The target is an outer membrane efflux protein from Hymenobacter.

Target sequence: MKKIYVAALLLAGFMAPSAAQAGNGDESLKSRAAVLTRRMSETTKLDEGQYLKVKQLNLRMLGEVADIKARYNGTPALDEQLSQVQMRYEWDLAAILWPRQMAAYTQSKLNVTAFNGR

Starting nanobody (VHH), numbered sequentially along the chain: QVQLQESGGGLVQAGGSLRLSCAASGNIFGIYLMGWYRQAPGKERELVASIFTPGSTSYADSVKGRFTISRDNAKNTVYLQMNSLKPEDTAVYYCAALKFDDDDGDYYPGGNREYWGQGTQVTVSS

Structure prediction before any mutation:
């Protein structure tokens, strides 16, 4: 349960429910990255160049999460490994986004309410 | 054209403290995110702490509660206060900055540019 929160928090910071689908592993990740990027574009107003870079970053992040889950599921190290992916992702995202866009992303993570699972 | 200069590294016993400094100079207008990475021998570089506005900080789980990042805007300097040091904290520590760069010819695709210091060694003996 706690292991999923790190990945869910990273995605839930901008996302309605995931639209991930069954399919080929690689094609499923590409589809999930495209959905995630579209949602982020609606929230942060990505320009066309940013959109492409964020999509590539999201694809890489989703692949890293999948790999970490496959390697570390059921171990004490899982949460730390997912936390490291989240930190790297957010730094790389900040390198693509303008400061106001990054603030919008960060604000969605800071607006946790009494219904925390948010 | 940003230069980042780290200082404050050294040798310290486990349980001890060090304070790293990173002074930014040159064309520093538009620096909005600064942070500390570290790299131990034979390991990949990892982000340890970041700060992009006063009060907006992030930390690796391995250093939470022990390390504090802060920024002095008047001095264009970021600090990493490292308490309760462990041998596992031994690494070269690098300062990094992201600049929203309105300088022609200096900015990245996507409008931002990343700068790095040369690193400062921190060695924690057991």
């Amino acid at each position: 349960m706690k292991k999923i929160y790190v990945a869910a928090l990273l995605l839930a910071g901008f996302m309605a429910p995931s639209a991930a689908q069954a399919g080929n592993g690689d094609e499923s990740l590409k589809s999930r990255a495209a959905v995630l990027t579209r949602r982020m574009s609606e929230t942060t107003k990505l320009d066309e160049g940013q959109y492409l870079k964020v999509k590539q970053l999201n694809l890489r992040m989703l692949g890293e999460v999948a790999d970490i889950k496959a390697r570390y599921n059921g171990t004490p190290a899982l949460d730390e490994q997912l936390s490291q992916v989240q930190m790297r992702y957010e730094w790389d995202l900040a390198a693509i986004l303008w400061p106001r866009q990054m603030a919008a992303y960060t604000q969605s993570k800071l607006n946790v309410t009494a219904f925390n699972g948010r | 054209q940003v230069q980042l200069q780290e200082s404050g590294g050294g040798l310290v016993q486990a349980g001890g403290s060090l304070r790293l400094s990173c002074a930014a100079s040159g064309n520093i207008f538009g620096i909005y995110l600064m942070g500390w990475y570290r790299q131990a021998p034979g390991k990949e570089r990892e982000l340890v702490a970041s700060i992009f506005t006063p009060g907006s900080t992030s930390y690796a789980d391995s250093v939470k509660g022990r390390f504090t990042i802060s920024r002095d805007n008047a001095k264009n300097t970021v600090y990493l206060q490292m308490n309760s040091l462990k041998p596992e904290d031994t690494a070269v520590y690098y300062c990094a900055a992201l600049k929203f760069d309105d300088d022609d010819g200096d900015y990245y695709p996507g409008g931002n540019r990343e700068y790095w210091g040369q690193g400062t060694q921190v060695t924690v003996s057991s």

All structures here are computed rather than measured, as is every judgment of whether a substitution strengthens, weakens or preserves binding.

The first candidate carries S58L in CDR2 and N112M in CDR3, and per the model, binding falls below that of the starting design. Binder S58 only grazes target M87, whereas binder N112 hydrogen-bonds to the backbone of target A94 and L97. Methionine lacks the amide for those bonds, a possible cause, but the candidate cannot be placed reliably on the target. Neither substitution is kept.

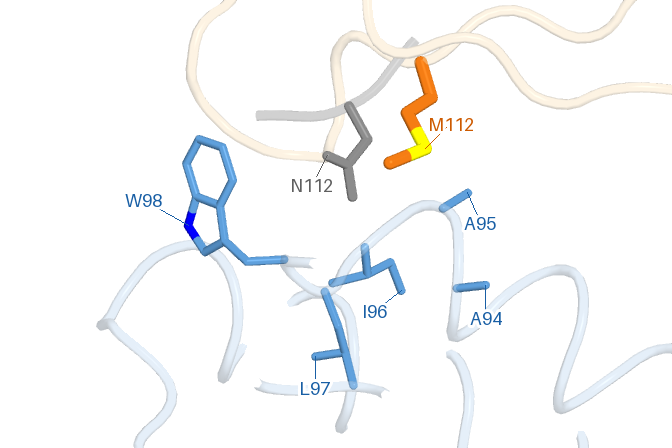
N112M beside target A94 to W98, with the old side chain gray, the new one orange and target residues blue. Each close-up shows one of several predicted models, with close polar atoms joined by dashes; only those that persist from model to model count as bonds in the text.

The predicted affinity conferred by S56V in CDR2 and P109D in CDR3 exceeds that of the starting design, and both are carried forward. Valine lightly touches target T106, where serine has no steady contact, and binder F52 gains contact with target A103. The new aspartate, like the proline, only brushes target K53, so these small changes leave the gain largely unexplained.

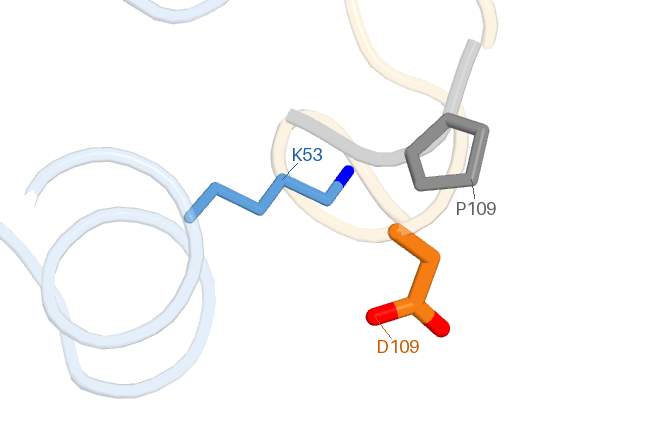
P109D with target K53.

With Y32W in CDR1 and A97L in CDR3 introduced, modelled affinity falls sharply, and both are dropped. Binder Y32 hydrogen-bonds to the backbone of target A94 and L97 and rests against A94 and P99, while binder A97 skims target W91. Larger side chains may disturb this arrangement, although there is no dependable model of the complex to show it.

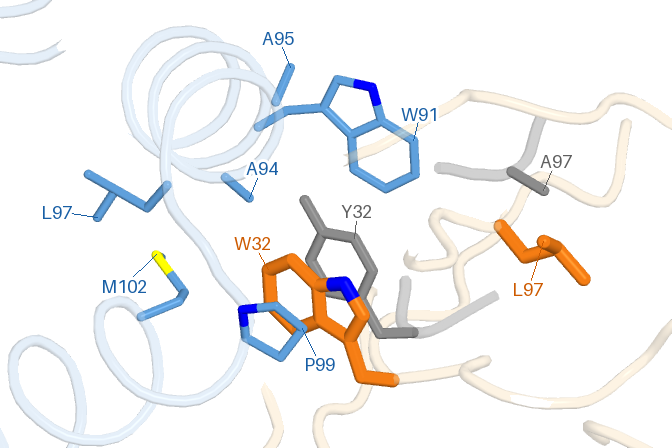
Y32W and A97L with target W91, A94, A95, L97, P99 and M102.

The binder bearing N112M and E114D, both in CDR3, is predicted to engage the target far less tightly than the best design so far, and is set aside. In that design, binder N112 hydrogen-bonds to the backbone of target A94, A95 and L97, and binder E114 to target W91. Methionine cannot replace the amide and the shorter aspartate may not reach W91, but the candidate's placement is too uncertain to confirm either idea.

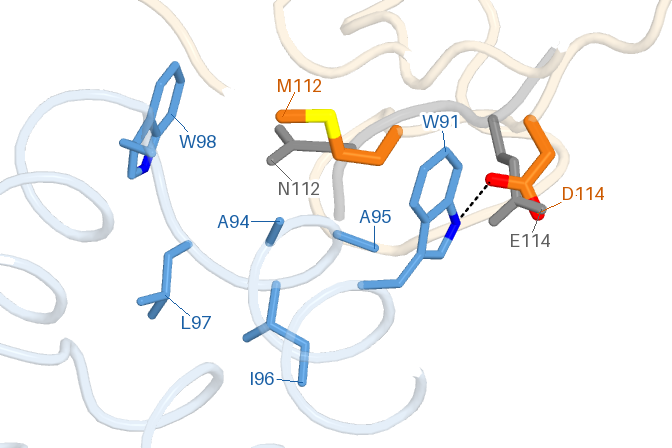
N112M and E114D with target W91 and A94 to W98.

In the variant with F52I in CDR2 and E114D, the computed interaction is greatly weakened, and neither substitution is retained. The ring of binder F52 lies against target P99, M102 and A103, a nonpolar patch that isoleucine may cover less well. Again no trustworthy binding mode emerges, and E114D, shared with the previous candidate, could also be responsible.

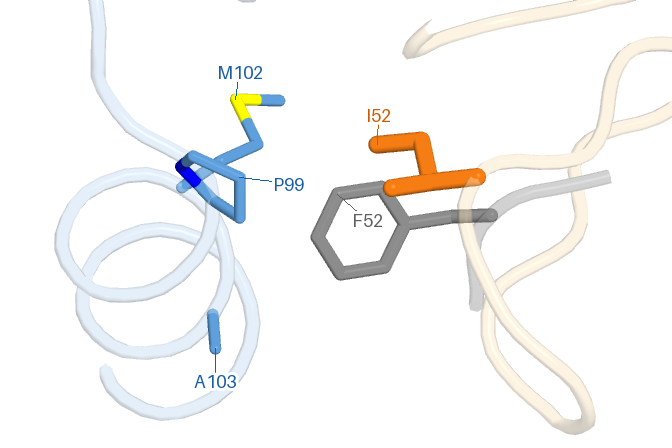
F52I with target P99, M102 and A103.

Per the model, binding after Y32I and the CDR3 substitution D101E moves downward, so the best design so far stands. Isoleucine keeps contact with target P99 but has no polar group to bond to the backbone of target A94 and L97. Glutamate loses only the aspartate's faint contact with target W98, making the lost hydrogen bonds the likelier cause.

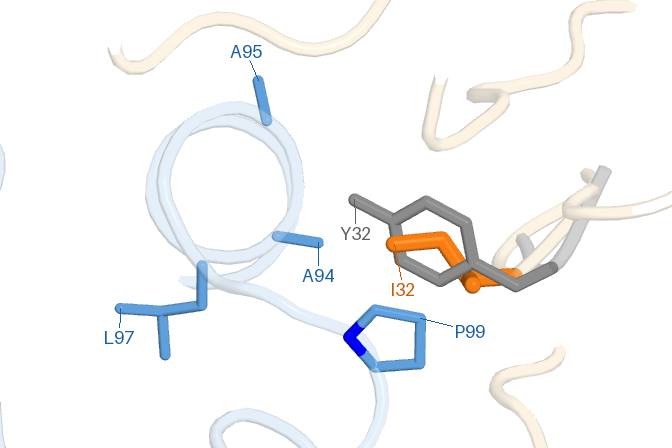
Y32I with target A94, A95, L97 and P99.

The expected affinity conferred by Y32K and the CDR3 substitution G111W trails that of the best design so far, and both are discarded. Lysine keeps the bond to the backbone of target L97 but not A94. Tryptophan reaches target L57 and I96, whereas glycine only grazes K53 and A95. The binder shifts, and its Y37 loses a hydrogen bond to target W91, so the added nonpolar contact may come at the expense of the existing fit.

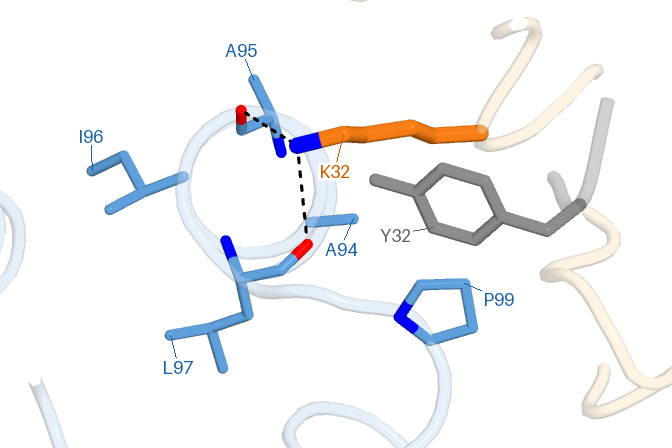
Y32K with target A94, A95, I96, L97 and P99.

With L98P alone introduced in CDR3, predicted affinity rises, and this becomes the best design so far. Proline touches the same target residues as leucine: W91, A94 and A95. The binder resettles, however, bringing its Y32 against target W98 and M102 and its L33 against A94, while its N112 gives up contact with A95. Proline restricts the backbone and may hold the loop in a shape that suits this position on the target.

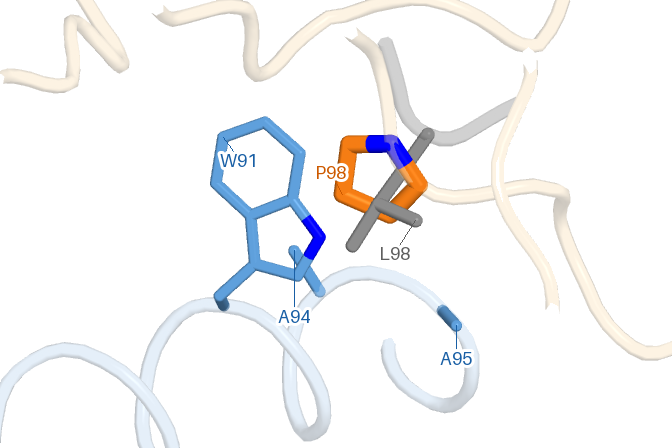
L98P with target W91, A94 and A95, the old binder laid onto the new pose.

The binder bearing Y32N and the CDR2 substitution P54D is modelled to engage the target more tightly than the best design so far, and both are carried forward. Asparagine gives up the tyrosine's nonpolar contacts with target A94 and W98 but still touches P99 and M102. It also keeps the hydrogen bonds to the backbone of both A94 and L97, suggesting that these matter more than an aromatic ring. Aspartate adds a hydrogen bond to target T106, where proline has no steady partner. Either substitution could supply the gain.

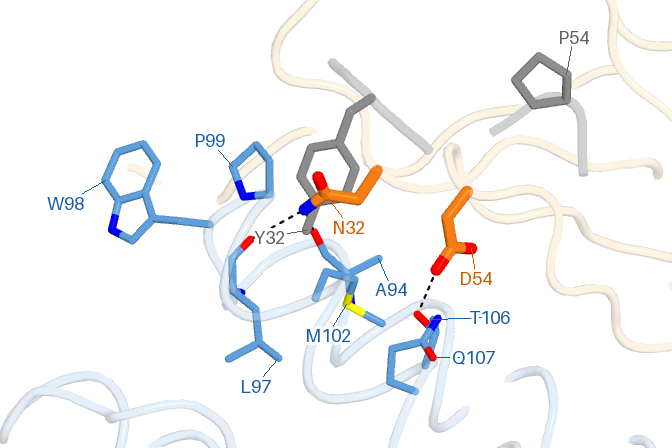
Y32N and P54D with target A94, L97, W98, P99, M102, T106 and Q107.

In the variant with S58N and N112L, the predicted interaction is weakened, and the pair is dropped. Binder S58 by now touches target M87 and hydrogen-bonds to E90 and K109, all of which asparagine also does. Neither side chain at binder position 112 has a steady contact. Binder L47 and D61 lose contact with target R88 and D79, respectively, but the substituted sites offer no clear explanation.

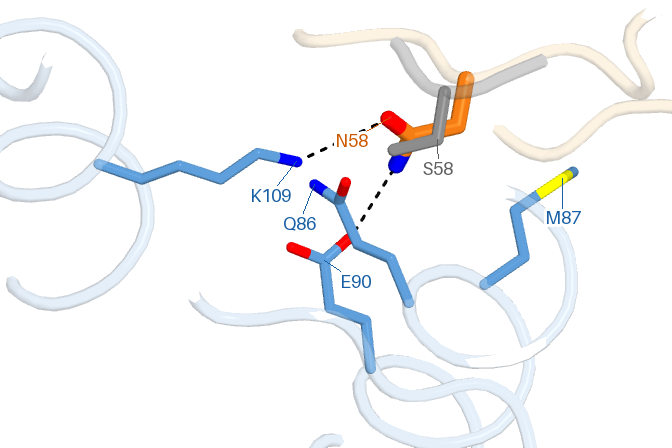
S58N with target Q86, M87, E90 and K109.

Per the model, binding after D54Q and A97W moves steeply downward, and neither is kept. Glutamine retains the bond to target T106 and adds contact with A103, while tryptophan, like alanine, scarcely meets target W91. Elsewhere, binder S58 and S62 lose hydrogen bonds to target K109 and E80, respectively. Both enlargements of binder A97 accompany large losses, hinting that bulk there distorts the binder, though neither is tested alone.

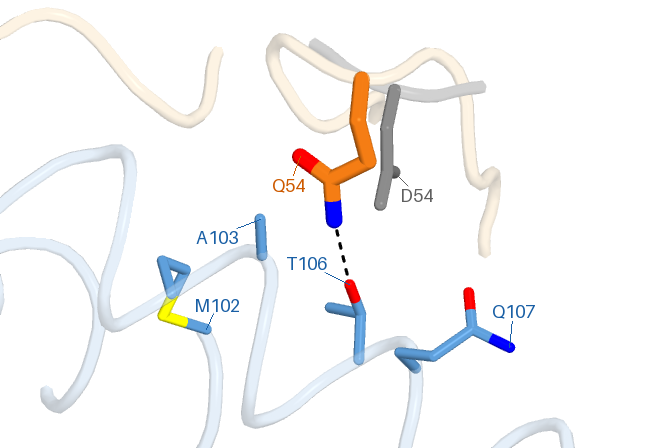
D54Q with target M102, A103, T106 and Q107.

The computed affinity conferred by Y59T in CDR2 and N112G roughly equals that of the best design so far, which stays unchanged. Threonine, like tyrosine, only skirts target S83 and M87. Binder N112 no longer has a steady target contact, so removing its side chain apparently costs little.

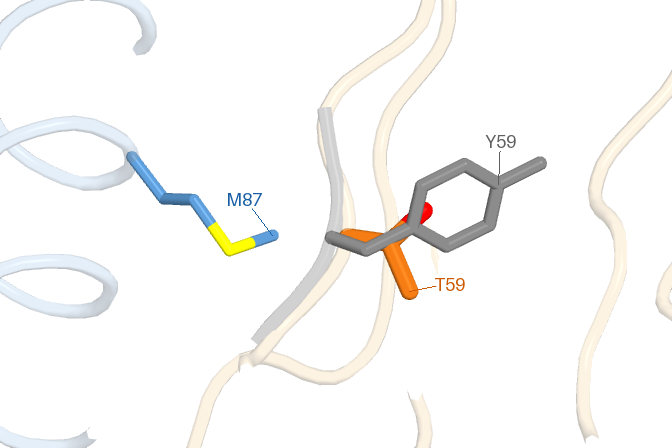
Y59T with target M87.

With D101S introduced, predicted affinity holds about steady, and the substitution is not adopted. Serine preserves the backbone-to-backbone hydrogen bond with target A95 but loses the aspartate's salt bridge to target K53, and binder Y108 also leaves that lysine. These contacts with K53 therefore seem to contribute little.

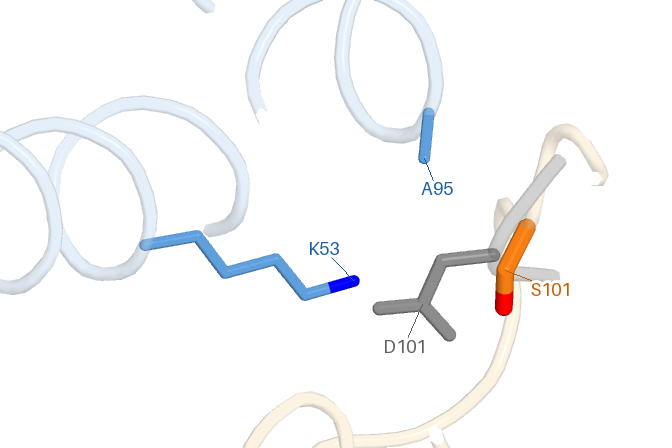
D101S with target K53 and A95.

The binder bearing D54N and N112S is expected to engage the target about as tightly as the best design so far, and does not replace it. Asparagine bonds to target T106 as aspartate does, suggesting that the negative charge is dispensable. Binder position 112 remains without a steady partner.

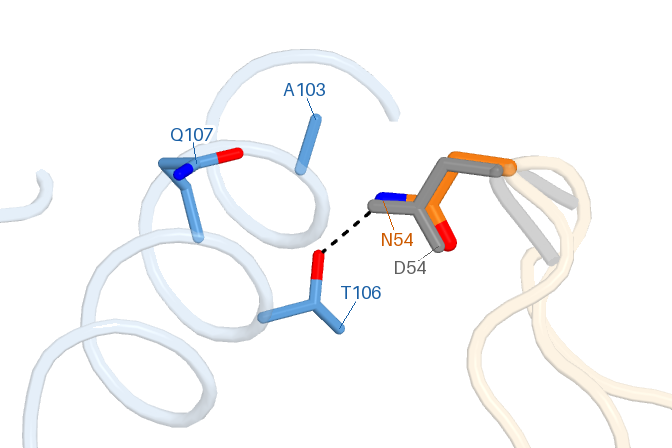
D54N with target A103, T106 and Q107.

In the variant with L33Q in CDR1 and D104H in CDR3, the modelled interaction is greatly weakened, and both are dropped. Glutamine touches target W91 and A94 as leucine does, but a polar amide may suit this nonpolar surface poorly. Histidine loses the aspartate's marginal contact with target K53. Binder L47 also parts from target R88, and binder F52 from E90 and T106, so the loss may reflect a wider loosening.

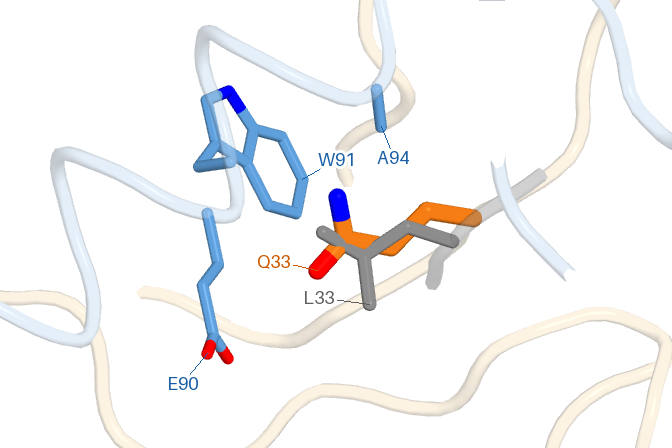
L33Q with target E90, W91 and A94.

The best design overall carries Y32N, P54D, S56V, L98P and P109D. It is predicted to bind far better than the start, with a confidently modelled interface.

Final sequence: QVQLQESGGGLVQAGGSLRLSCAASGNIFGINLMGWYRQAPGKERELVASIFTDGVTSYADSVKGRFTISRDNAKNTVYLQMNSLKPEDTAVYYCAAPKFDDDDGDYYDGGNREYWGQGTQVTVSS

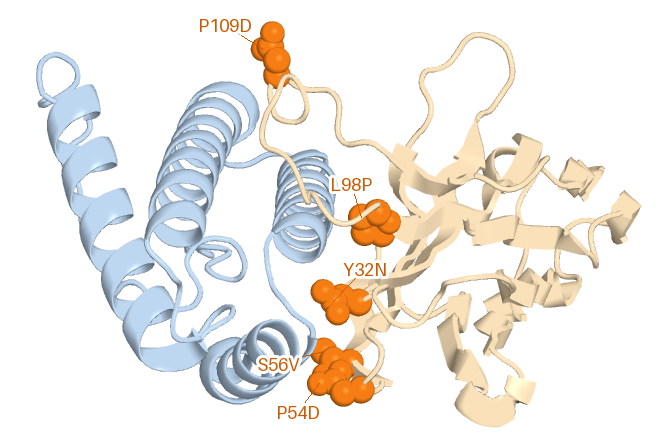
The final complex, with the target pale blue, the binder pale orange and side chains that differ from the start as orange spheres.

Against this target, the predictions favor a largely nonpolar surface around target W91, supplied by binder L33, Y37, L47, S50, A96, P98 and E114, with proline preferred to leucine at 98. Nearby, binder F100 covers target A95 to W98, and binder position 32 appears to need a side chain, such as asparagine, that hydrogen-bonds to the backbone of both A94 and L97. In CDR2, the favored arrangement has aromatic F52 against target E90, M102 and T106, a short polar residue at 54 bonding to T106, valine at 56 against T106 and L110, and serine at 58 bonding to E90 and K109. The salt bridge to target K53 and the side chain of binder N112 appear optional in this design.

The predictions disfavor candidates with bulk at binder position 97, glutamine at 33, isoleucine at 52, aspartate at 114, methionine or leucine at 112, leucine or asparagine at 58, or tryptophan, isoleucine or lysine at 32. Each of these appears only alongside a second substitution, so its individual cost remains an inference.